# Tuning a minibinder against a GspE N-terminal domain protein

The starting design is a 79-residue minibinder that lays two helices and their connecting loop against its target, a type II secretion system protein GspE N-terminal domain-containing protein from an Omnitrophica bacterium. All structures and outcomes here come from computational predictions of the interface, not from measurements.

Target sequence: MAARKLKVKLGEILIQIGSLNLEQLKEVLTLQQMSPSKLIGEILIEKGYLQKEDIDTALVIQQGYPYLNISHYKIEPKILRKFPLDLMVKFKFVPLDLVGDVLTIAVGSFSYKSVILKKLKHYKVRIFISTYKEIREVLENYYG

Starting design: MSKEEQRRLLEEIFDEWLEQFKRKVRERREAGYPQEYLDQLYETYEYAFEVSKEKYGFDEEIHESFLERFKERLREEIQ

Structure prediction before any mutation:
């Protein structure tokens, strides 16, 4: 599946994925008006509202990769057992569905995409972007 | 693989995957997922069926007939 580019402002994506709320965004936009040389992301990090990883995730979604909130996603245990837990933890991904050779995964850090795809080269892989928090929570739910 | 064997295998794949799809659609509706997530599931099953031609070396005409029927049945489930 090819990524589609989206023309959506970063702040809207951050709200969509639950990293930011509207009140926080309004505050940061006001602060930026008083310090125009700072980027919105810099102010968000300075205020402690989010981390660089949240911004990186939102940027990948802005580039067109689909976001999926997996917090309540039901993963069949037989699919989970096909992948070592340490692999999922290390590279921050979970399998969602396996249909024939088509494996759908959620990825919490795009920096591992090439390594993940190399490890999964025997599948035709479909990727959704999820937050690292969501990935961690799902793994804790099944293994914790 | 003979054409008769191809049709048998396609029928098995069709039935198994449609049943799985129906169950997953039901589960996602019960969990309150929006329609776009059902549409994404449709795309997953459609793609999986599409690539099965290359994997098994199915005759194009036979495979296309099953694929068209499969897509119709999938759409019925997510309308």
């Amino acid at each position: 599946m090819a990524a589609r580019k989206l023309k959506v402002k970063l702040g809207e994506i951050l709200i969509q994925i639950g990293s930011l709320n509207l009140e926080q965004l309004k505050e940061v936009l006001t602060l930026q008006q008083m310090s125009p040389s700072k980027l919105i992301g810099e102010i968000l990090i300075e205020k402690g509202y989010l981390q660089k990883e949240d911004i990186d995730t939102a940027l990948v979604i802005q580039q067109g990769y689909p976001y999926l909130n997996i917090s309540h996603y039901k993963i069949e245990p037989k699919i989970l057992r096909k992948f070592p837990l340490d692999l999922m933890v290390k590279f921050k991904f979970v399998p969602l569905d396996l249909v024939g050779d088509v494996l759908t995964i959620a990825v919490g850090s795009f920096s591992y995409k090439s390594v993940i795809l190399k490890k999964l080269k025997h599948y035709k892989v479909r990727i959704f972007i999820s937050t690292y928090k969501e990935i961690r929570e799902v793994l804790e739910n099944y293994y914790g | 693989m003979s054409k008769e064997e191809q049709r048998r295998l396609l029928e098995e794949i069709f039935d198994e995957w449609l049943e799985q799809f129906k169950r997953k659609v039901r589960e996602r509706r019960e969990a309150g997922y929006p329609q776009e997530y059902l549409d994404q599931l449709y795309e997953t099953y459609e793609y999986a069926f599409e690539v099965s031609k290359e994997k098994y070396g199915f005759d194009e005409e036979i495979h296309e007939s099953f694929l068209e029927r499969f897509k119709e049945r999938l759409r019925e489930e997510i309308q």

The binder's first helix faces target Lys74, Glu76, Asp97, Val99 and Gly100, while its loop rests on target Tyr73. The second helix runs from target Leu68 across strands bearing Phe128, Arg126, Lys124, Val102 and Val99, and reaches target Asp101.

Each trial makes one mutation in the parent sequence, meaning the best design so far, and is compared with it.

## Trial 1: E27D

Binder Glu27, in the first helix, packs against target Lys74. The E27D binder is predicted to be a weaker hit than the parent sequence. Aspartate keeps the charge but makes no lasting contact, probably because it is one carbon shorter.

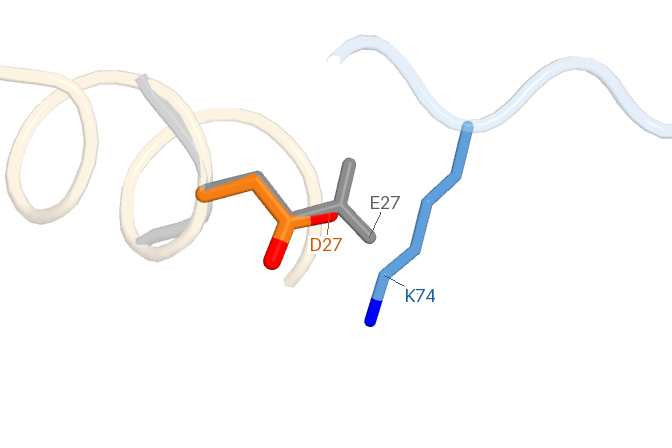
E27D near target Lys74, with the old binder overlaid on the new pose, the old side chain gray, the new one orange and target residues blue. Here and below, any dashes link polar atoms that lie close in one sampled model; the description keeps to bonds found in a majority of the models.

## Trial 2: R23M

Binder Arg23, also in the first helix, forms a salt bridge with target Glu76. Against the parent sequence, R23M comes out about equal in the prediction and is not kept. Methionine has no stable target contact, so the bridge appears dispensable.

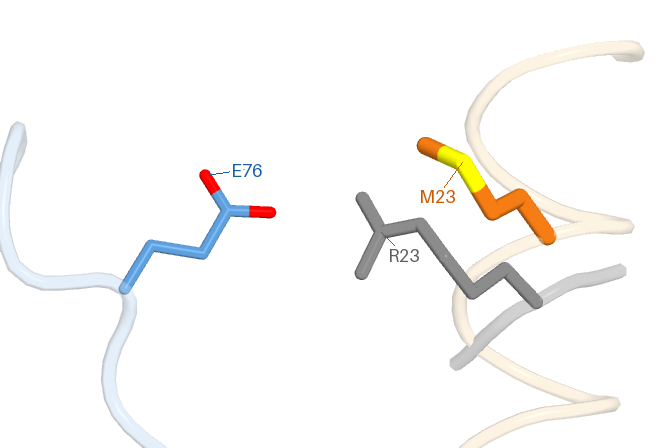
R23M beside target Glu76.

## Trial 3: Y47L

Binder Tyr47, in the second helix, lies against target Val102 and Lys124. Should the binder carry Y47L, its affinity is expected to rise. Leucine keeps those contacts and adds target Arg126, which also hydrogen-bonds to the backbone of binder Gln40. Lysine and arginine have nonpolar stems beneath their charged tips, and leucine may nestle among these better than a flat ring. Y47L joins the parent sequence.

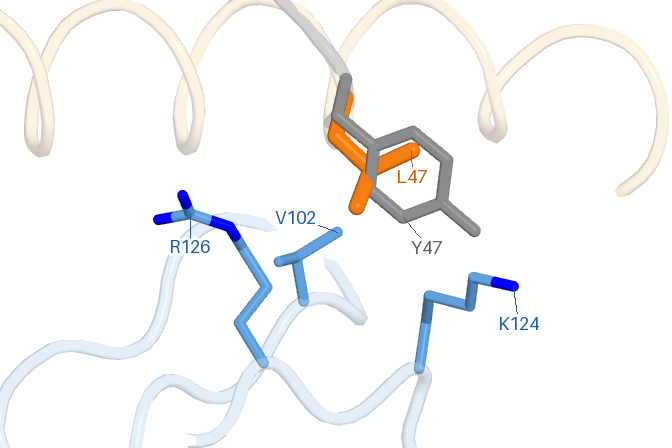
Y47L with target Val102, Lys124 and Arg126.

## Trial 4: R28K

Binder Arg28, in the first helix, packs against and hydrogen-bonds to target Tyr73, and pairs with target Asp97. When introduced into this binder, R28K impairs predicted binding. Lysine retains only the packing, and binder Tyr37, Gln40 and Thr44 each lose a hydrogen bond. It may take up similar room without arginine's polar contacts to compensate.

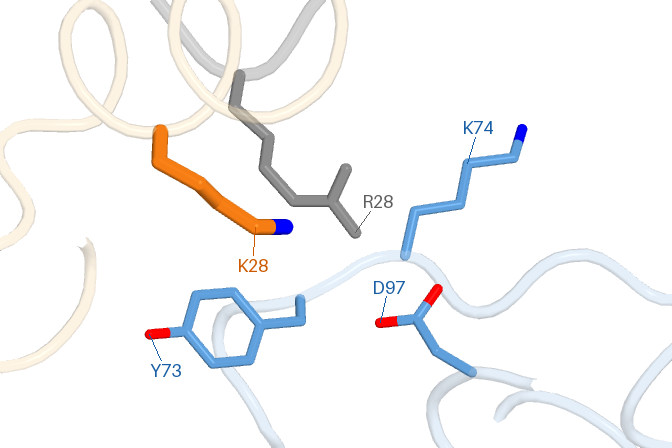
R28K with target Tyr73, Lys74 and Asp97.

## Trial 5: V51R

Binder Val51, in the second helix, only grazes target Val102 in the parent sequence. With V51R, the modelled complex seems more tightly bound. Arginine forms a salt bridge with target Asp101 and packs along target Lys124. Its length and positive tip likely exploit a partner that valine cannot. V51R is carried forward alongside Y47L.

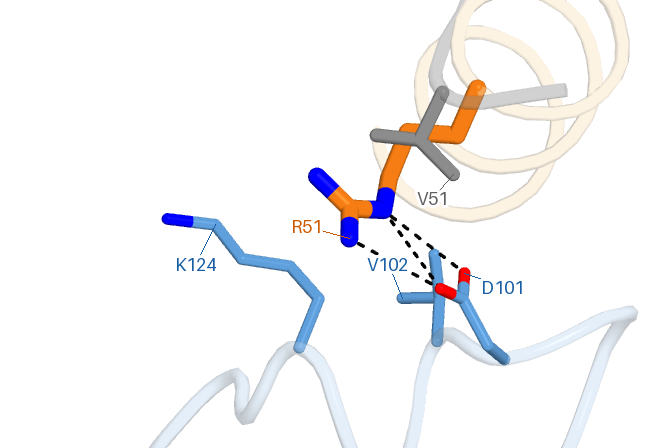
V51R with target Asp101, Val102 and Lys124.

## Trial 6: A48F

Binder Ala48, in the second helix, sits against target Val99 and Val102. Following A48F, the complex shows severely impaired binding in the prediction. No reliable pose emerges, so new contacts cannot be read. Although the patch is hydrophobic, there is probably no room for a ring.

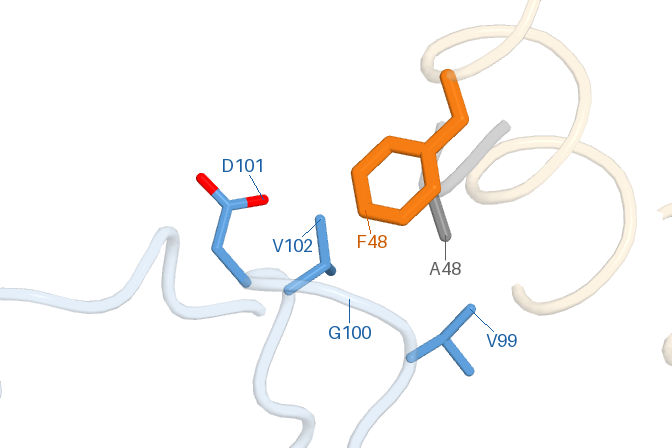
A48F with target Val99, Gly100, Asp101 and Val102.

## Trial 7: R51E

Binder Arg51 pairs with target Asp101 and lies along target Lys124. The R51E binder is a far weaker predicted hit than the parent sequence. Glutamate packs against Lys124 and forms a salt bridge with it, but the Asp101 pairing is gone. Salt bridges are not interchangeable, and a negative charge near Asp101 may be repelled.

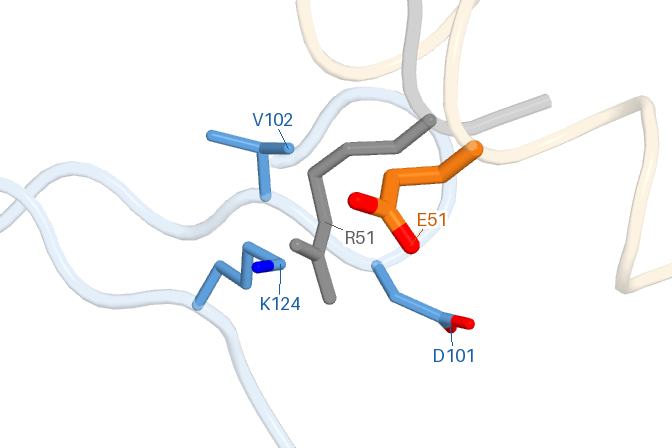
R51E with target Asp101, Val102 and Lys124.

## Trial 8: T44Y

Binder Thr44, in the second helix, hydrogen-bonds to target Arg126. Compared with the parent sequence, T44Y is computed to be much worse. Tyrosine packs against target Thr104, Arg126 and Phe128, but the hydrogen bond disappears and binder Tyr33 and Tyr37 lose contacts with target Asn69. The bulky ring may disturb how the helix sits.

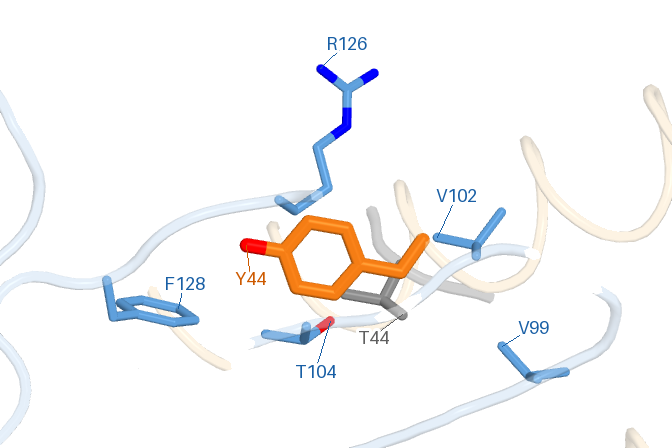
T44Y with target Val99, Val102, Thr104, Arg126 and Phe128.

## Trial 9: T44L

Leucine now replaces binder Thr44, the hydrogen-bond partner of target Arg126. Should the binder carry T44L, its predicted affinity holds roughly steady, and threonine stays. Leucine packs against target Asp97, Val99, Val102 and Arg126, perhaps offsetting the lost bond. This suggests that tyrosine's difficulty is its size or shape.

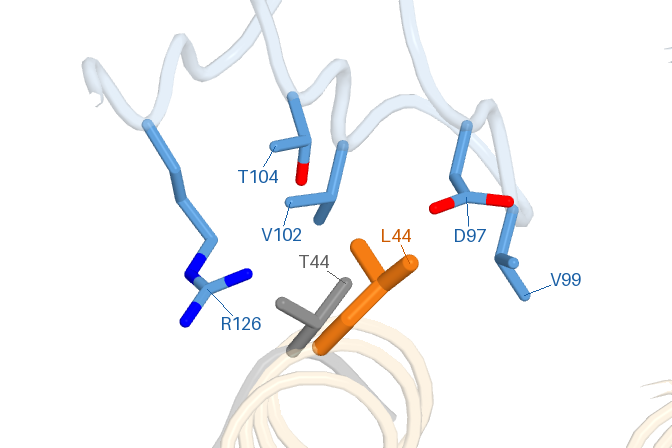
T44L with target Asp97, Val99, Val102, Thr104 and Arg126.

## Trial 10: R51F

An aromatic ring replaces binder Arg51, which contacts target Asp101 and Lys124. In this binder, R51F sharply impairs modelled binding. Phenylalanine still packs against Lys124, and binder Lys55 takes over the bridge to Asp101, yet neither makes up the loss. Together with R51E, this points to a preference for positive charge at position 51 itself.

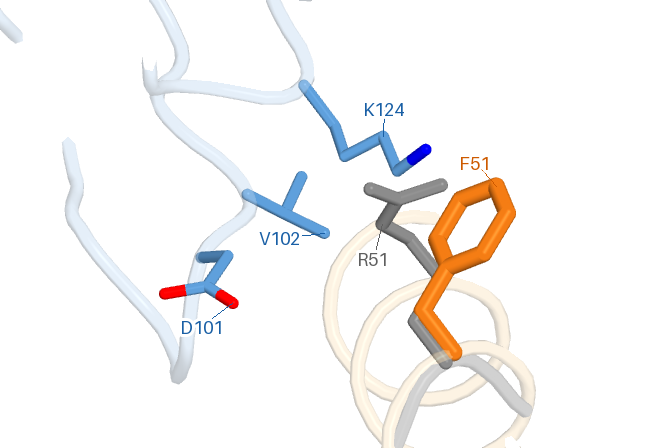
R51F with target Asp101, Val102 and Lys124.

## Trial 11: Y33Q

Binder Tyr33, in the loop, packs against target Asn69 and Tyr73 and hydrogen-bonds to their backbones. With Y33Q, the predicted complex seems about as tightly bound, and the mutation is not adopted. Glutamine bonds to the backbone of target His72, while binder Glu36 and Tyr37 gain packing nearby. These gains may balance the losses, which include the salt bridge from binder Lys24 to target Asp97.

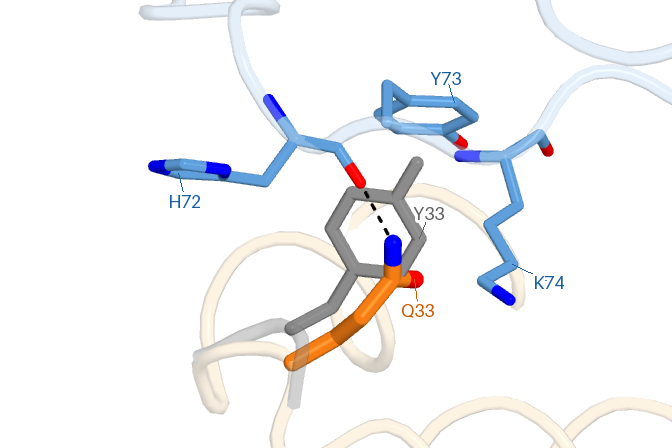
Y33Q near target His72, Tyr73 and Lys74, with the old binder overlaid on the new pose.

## Trial 12: L47V

Binder Leu47 packs against target Val102 and Lys124. Following L47V, the complex is predicted to show impaired binding. Valine only brushes those residues and target Arg126. It is probably too short, so the earlier gain from leucine seems to reflect fit more than simply shrinking the side chain.

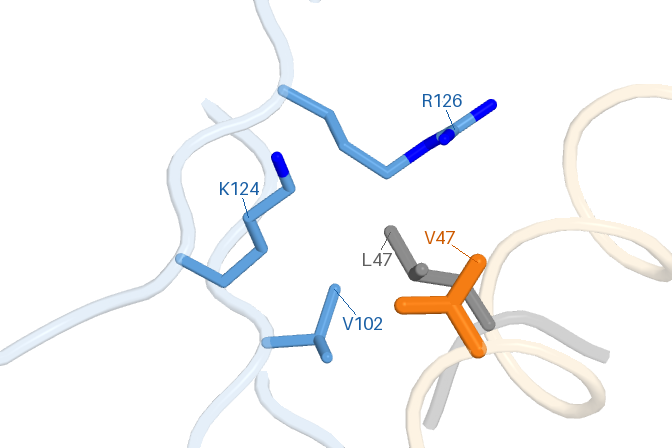
L47V with target Val102, Lys124 and Arg126.

## Trial 13: R23G

Glycine replaces binder Arg23, the salt-bridge partner of target Glu76. The R23G binder is expected to be a weaker hit than the parent sequence. Glycine makes no lasting contact, but neither does the tolerated methionine, so the missing bridge is a poor explanation. More likely, glycine's flexibility destabilizes the helix.

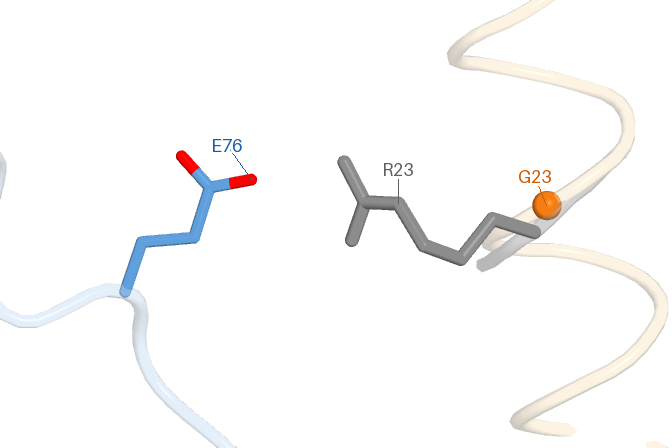
R23G beside target Glu76.

## Trial 14: A48K

Lysine replaces binder Ala48, which rests on target Val99 and Val102. Against the parent sequence, A48K is far worse in the prediction. The pose shifts, lysine only skims target Val99 and Gly100, and binder Trp17 loses its packing on both. As with phenylalanine, the likely problem is space, here compounded by a charge facing a nonpolar patch.

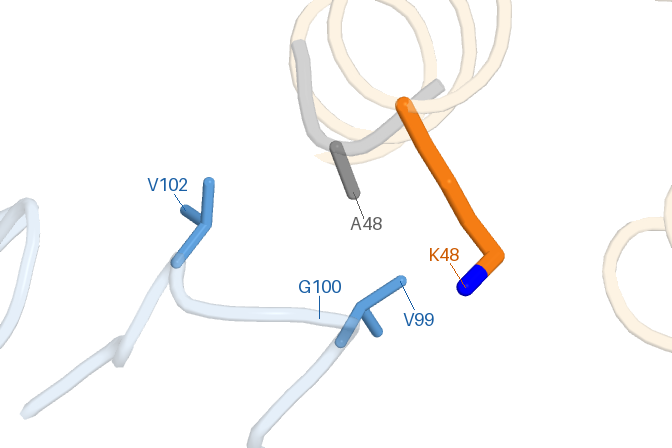
A48K with target Val99, Gly100 and Val102.

## Trial 15: R28A

Alanine replaces binder Arg28, which hydrogen-bonds to and packs against target Tyr73 and bridges to target Asp97. Should the binder carry R28A, its affinity is predicted to rise.

Alanine has no stable target contact, but its neighbours rearrange. Binder Gln20 gains hydrogen bonds to target Asp97 and the backbone of target Leu98. Binder Lys24 gives up its Asp97 bridge and bonds to the backbone of target Lys74. Removing a long side chain may let the first helix settle, an opportunity lysine would not offer. R28A joins Y47L and V51R in the parent sequence.

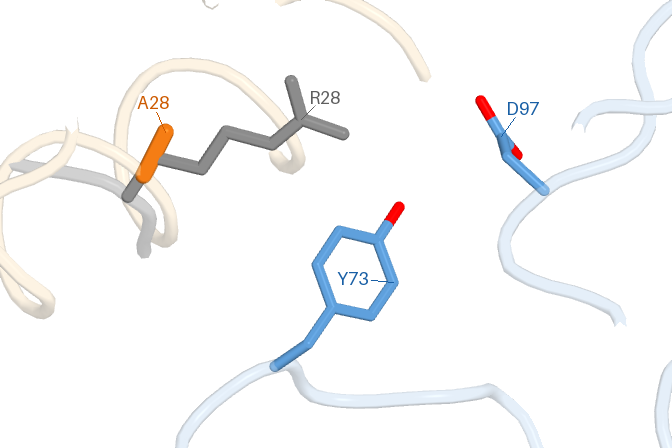
R28A with target Tyr73 and Asp97.

## Trial 16: Y37E

Binder Tyr37, in the second helix, packs against target Leu68 and Phe128 and hydrogen-bonds to target Tyr73. Introducing Y37E greatly impairs predicted binding. The variant has no dependable pose. A plausible cause is that a carboxylate, which is costly to strip of water, replaces a ring on a hydrophobic surface.

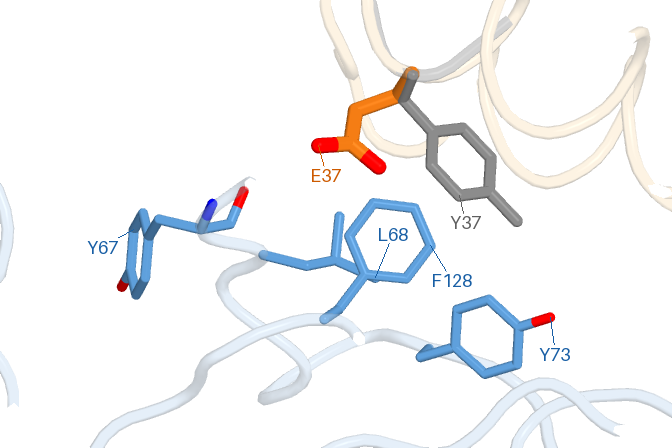
Y37E near target Tyr67, Leu68, Tyr73 and Phe128, with the variant overlaid on the earlier design's pose.

## Trial 17: L41I

Binder Leu41, in the second helix, makes only glancing contact with target Asp97. With L41I, the modelled complex seems about as tightly bound, so leucine remains. Isoleucine makes no persistent contact, and there is probably little to lose at the interface here.

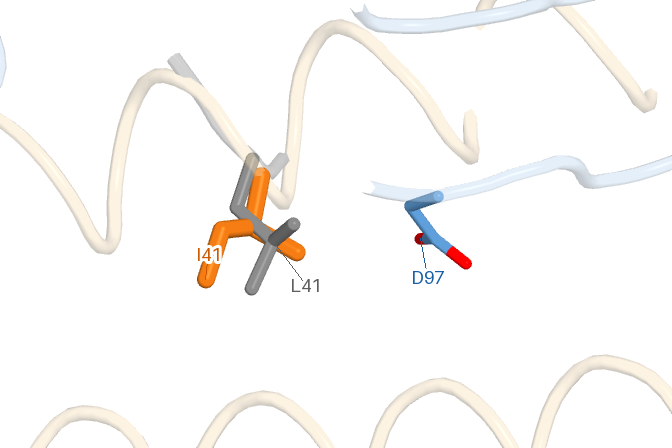
L41I beside target Asp97.

## Trial 18: K24Q

Binder Lys24, in the first helix, hydrogen-bonds to the backbone of target Lys74 and packs against target Asp97. Following K24Q, the complex shows heavily impaired binding in the prediction. No trustworthy pose is found, so the cause is uncertain. Shorter, neutral glutamine may miss the backbone contact and lose the attraction to Asp97.

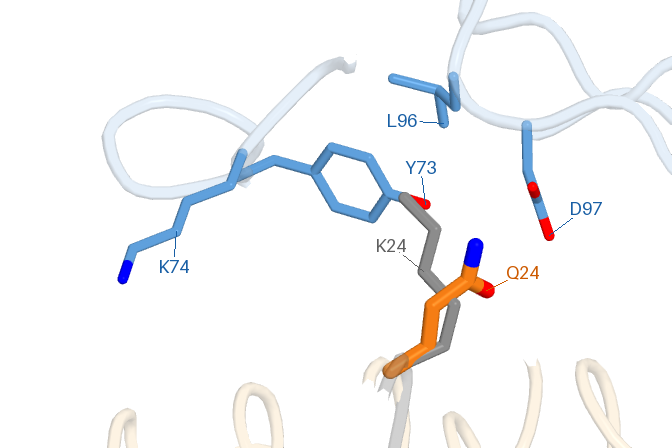
K24Q near target Tyr73, Lys74, Leu96 and Asp97, with the variant overlaid on the earlier design's pose.

## Trial 19: Y37M

Methionine replaces binder Tyr37, which contacts target Leu68, Tyr73 and Phe128. The Y37M binder is a predicted hit comparable to the parent sequence, and tyrosine is retained. Methionine packs against Leu68 and Tyr73 without the hydrogen bond. Set beside Y37E, this suggests that nonpolar bulk matters more here than the ring or its hydroxyl.

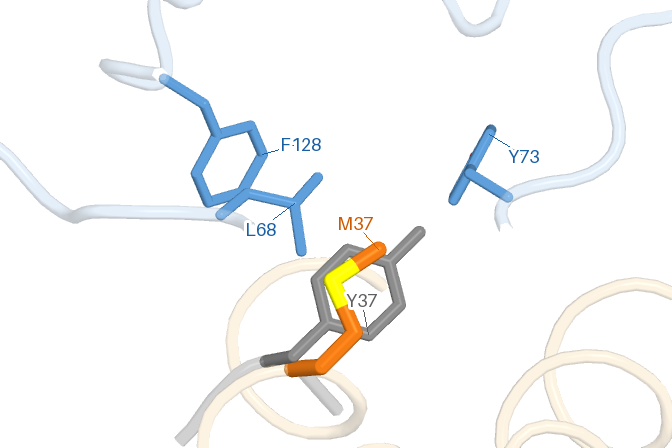
Y37M with target Leu68, Tyr73 and Phe128.

## The final design

The best design overall carries R28A, Y47L and V51R. It is predicted to bind far better than the starting design, with a confidently modelled interface.

Final design: MSKEEQRRLLEEIFDEWLEQFKRKVREAREAGYPQEYLDQLYETYELAFERSKEKYGFDEEIHESFLERFKERLREEIQ

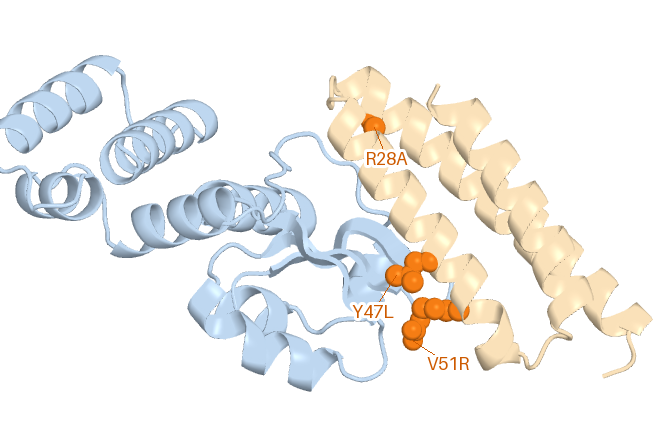
The whole final complex, with the target pale blue, the binder pale orange and the side chains that differ from the start as orange spheres.

## What this target wants from a binder

Along the binder's second helix, the predictions favor side chains closely matched to the available space. Position 48 does best as alanine against target Val99 and Val102, with phenylalanine and lysine both strongly disfavored. Position 47 prefers leucine to tyrosine or valine beside target Val102 and Lys124. Position 44, near target Arg126, accepts threonine or leucine but not tyrosine. Position 37 wants a large, mostly nonpolar residue against target Leu68, so tyrosine or methionine suits it and glutamate does not.

The predictions also favor long, positive side chains at two binder positions: Arg51 reaching target Asp101, and Lys24 between target Asp97 and the Lys74 backbone. Position 28 does best as alanine, apparently leaving binder Gln20 and Lys24 free to make hydrogen bonds, and position 27 prefers glutamate's reach to aspartate's. Binder Trp17, Gln40, Glu43 and Tyr45 also line the interface but are untested. Positions 23, 33 and 41 tolerate the methionine, glutamine and isoleucine tried there, respectively.

The changes to avoid, on these predictions, are crowding the target's valine patch, removing the positive charge at binder position 24 or 51, placing an acid at 37, and putting glycine into the helix at 23.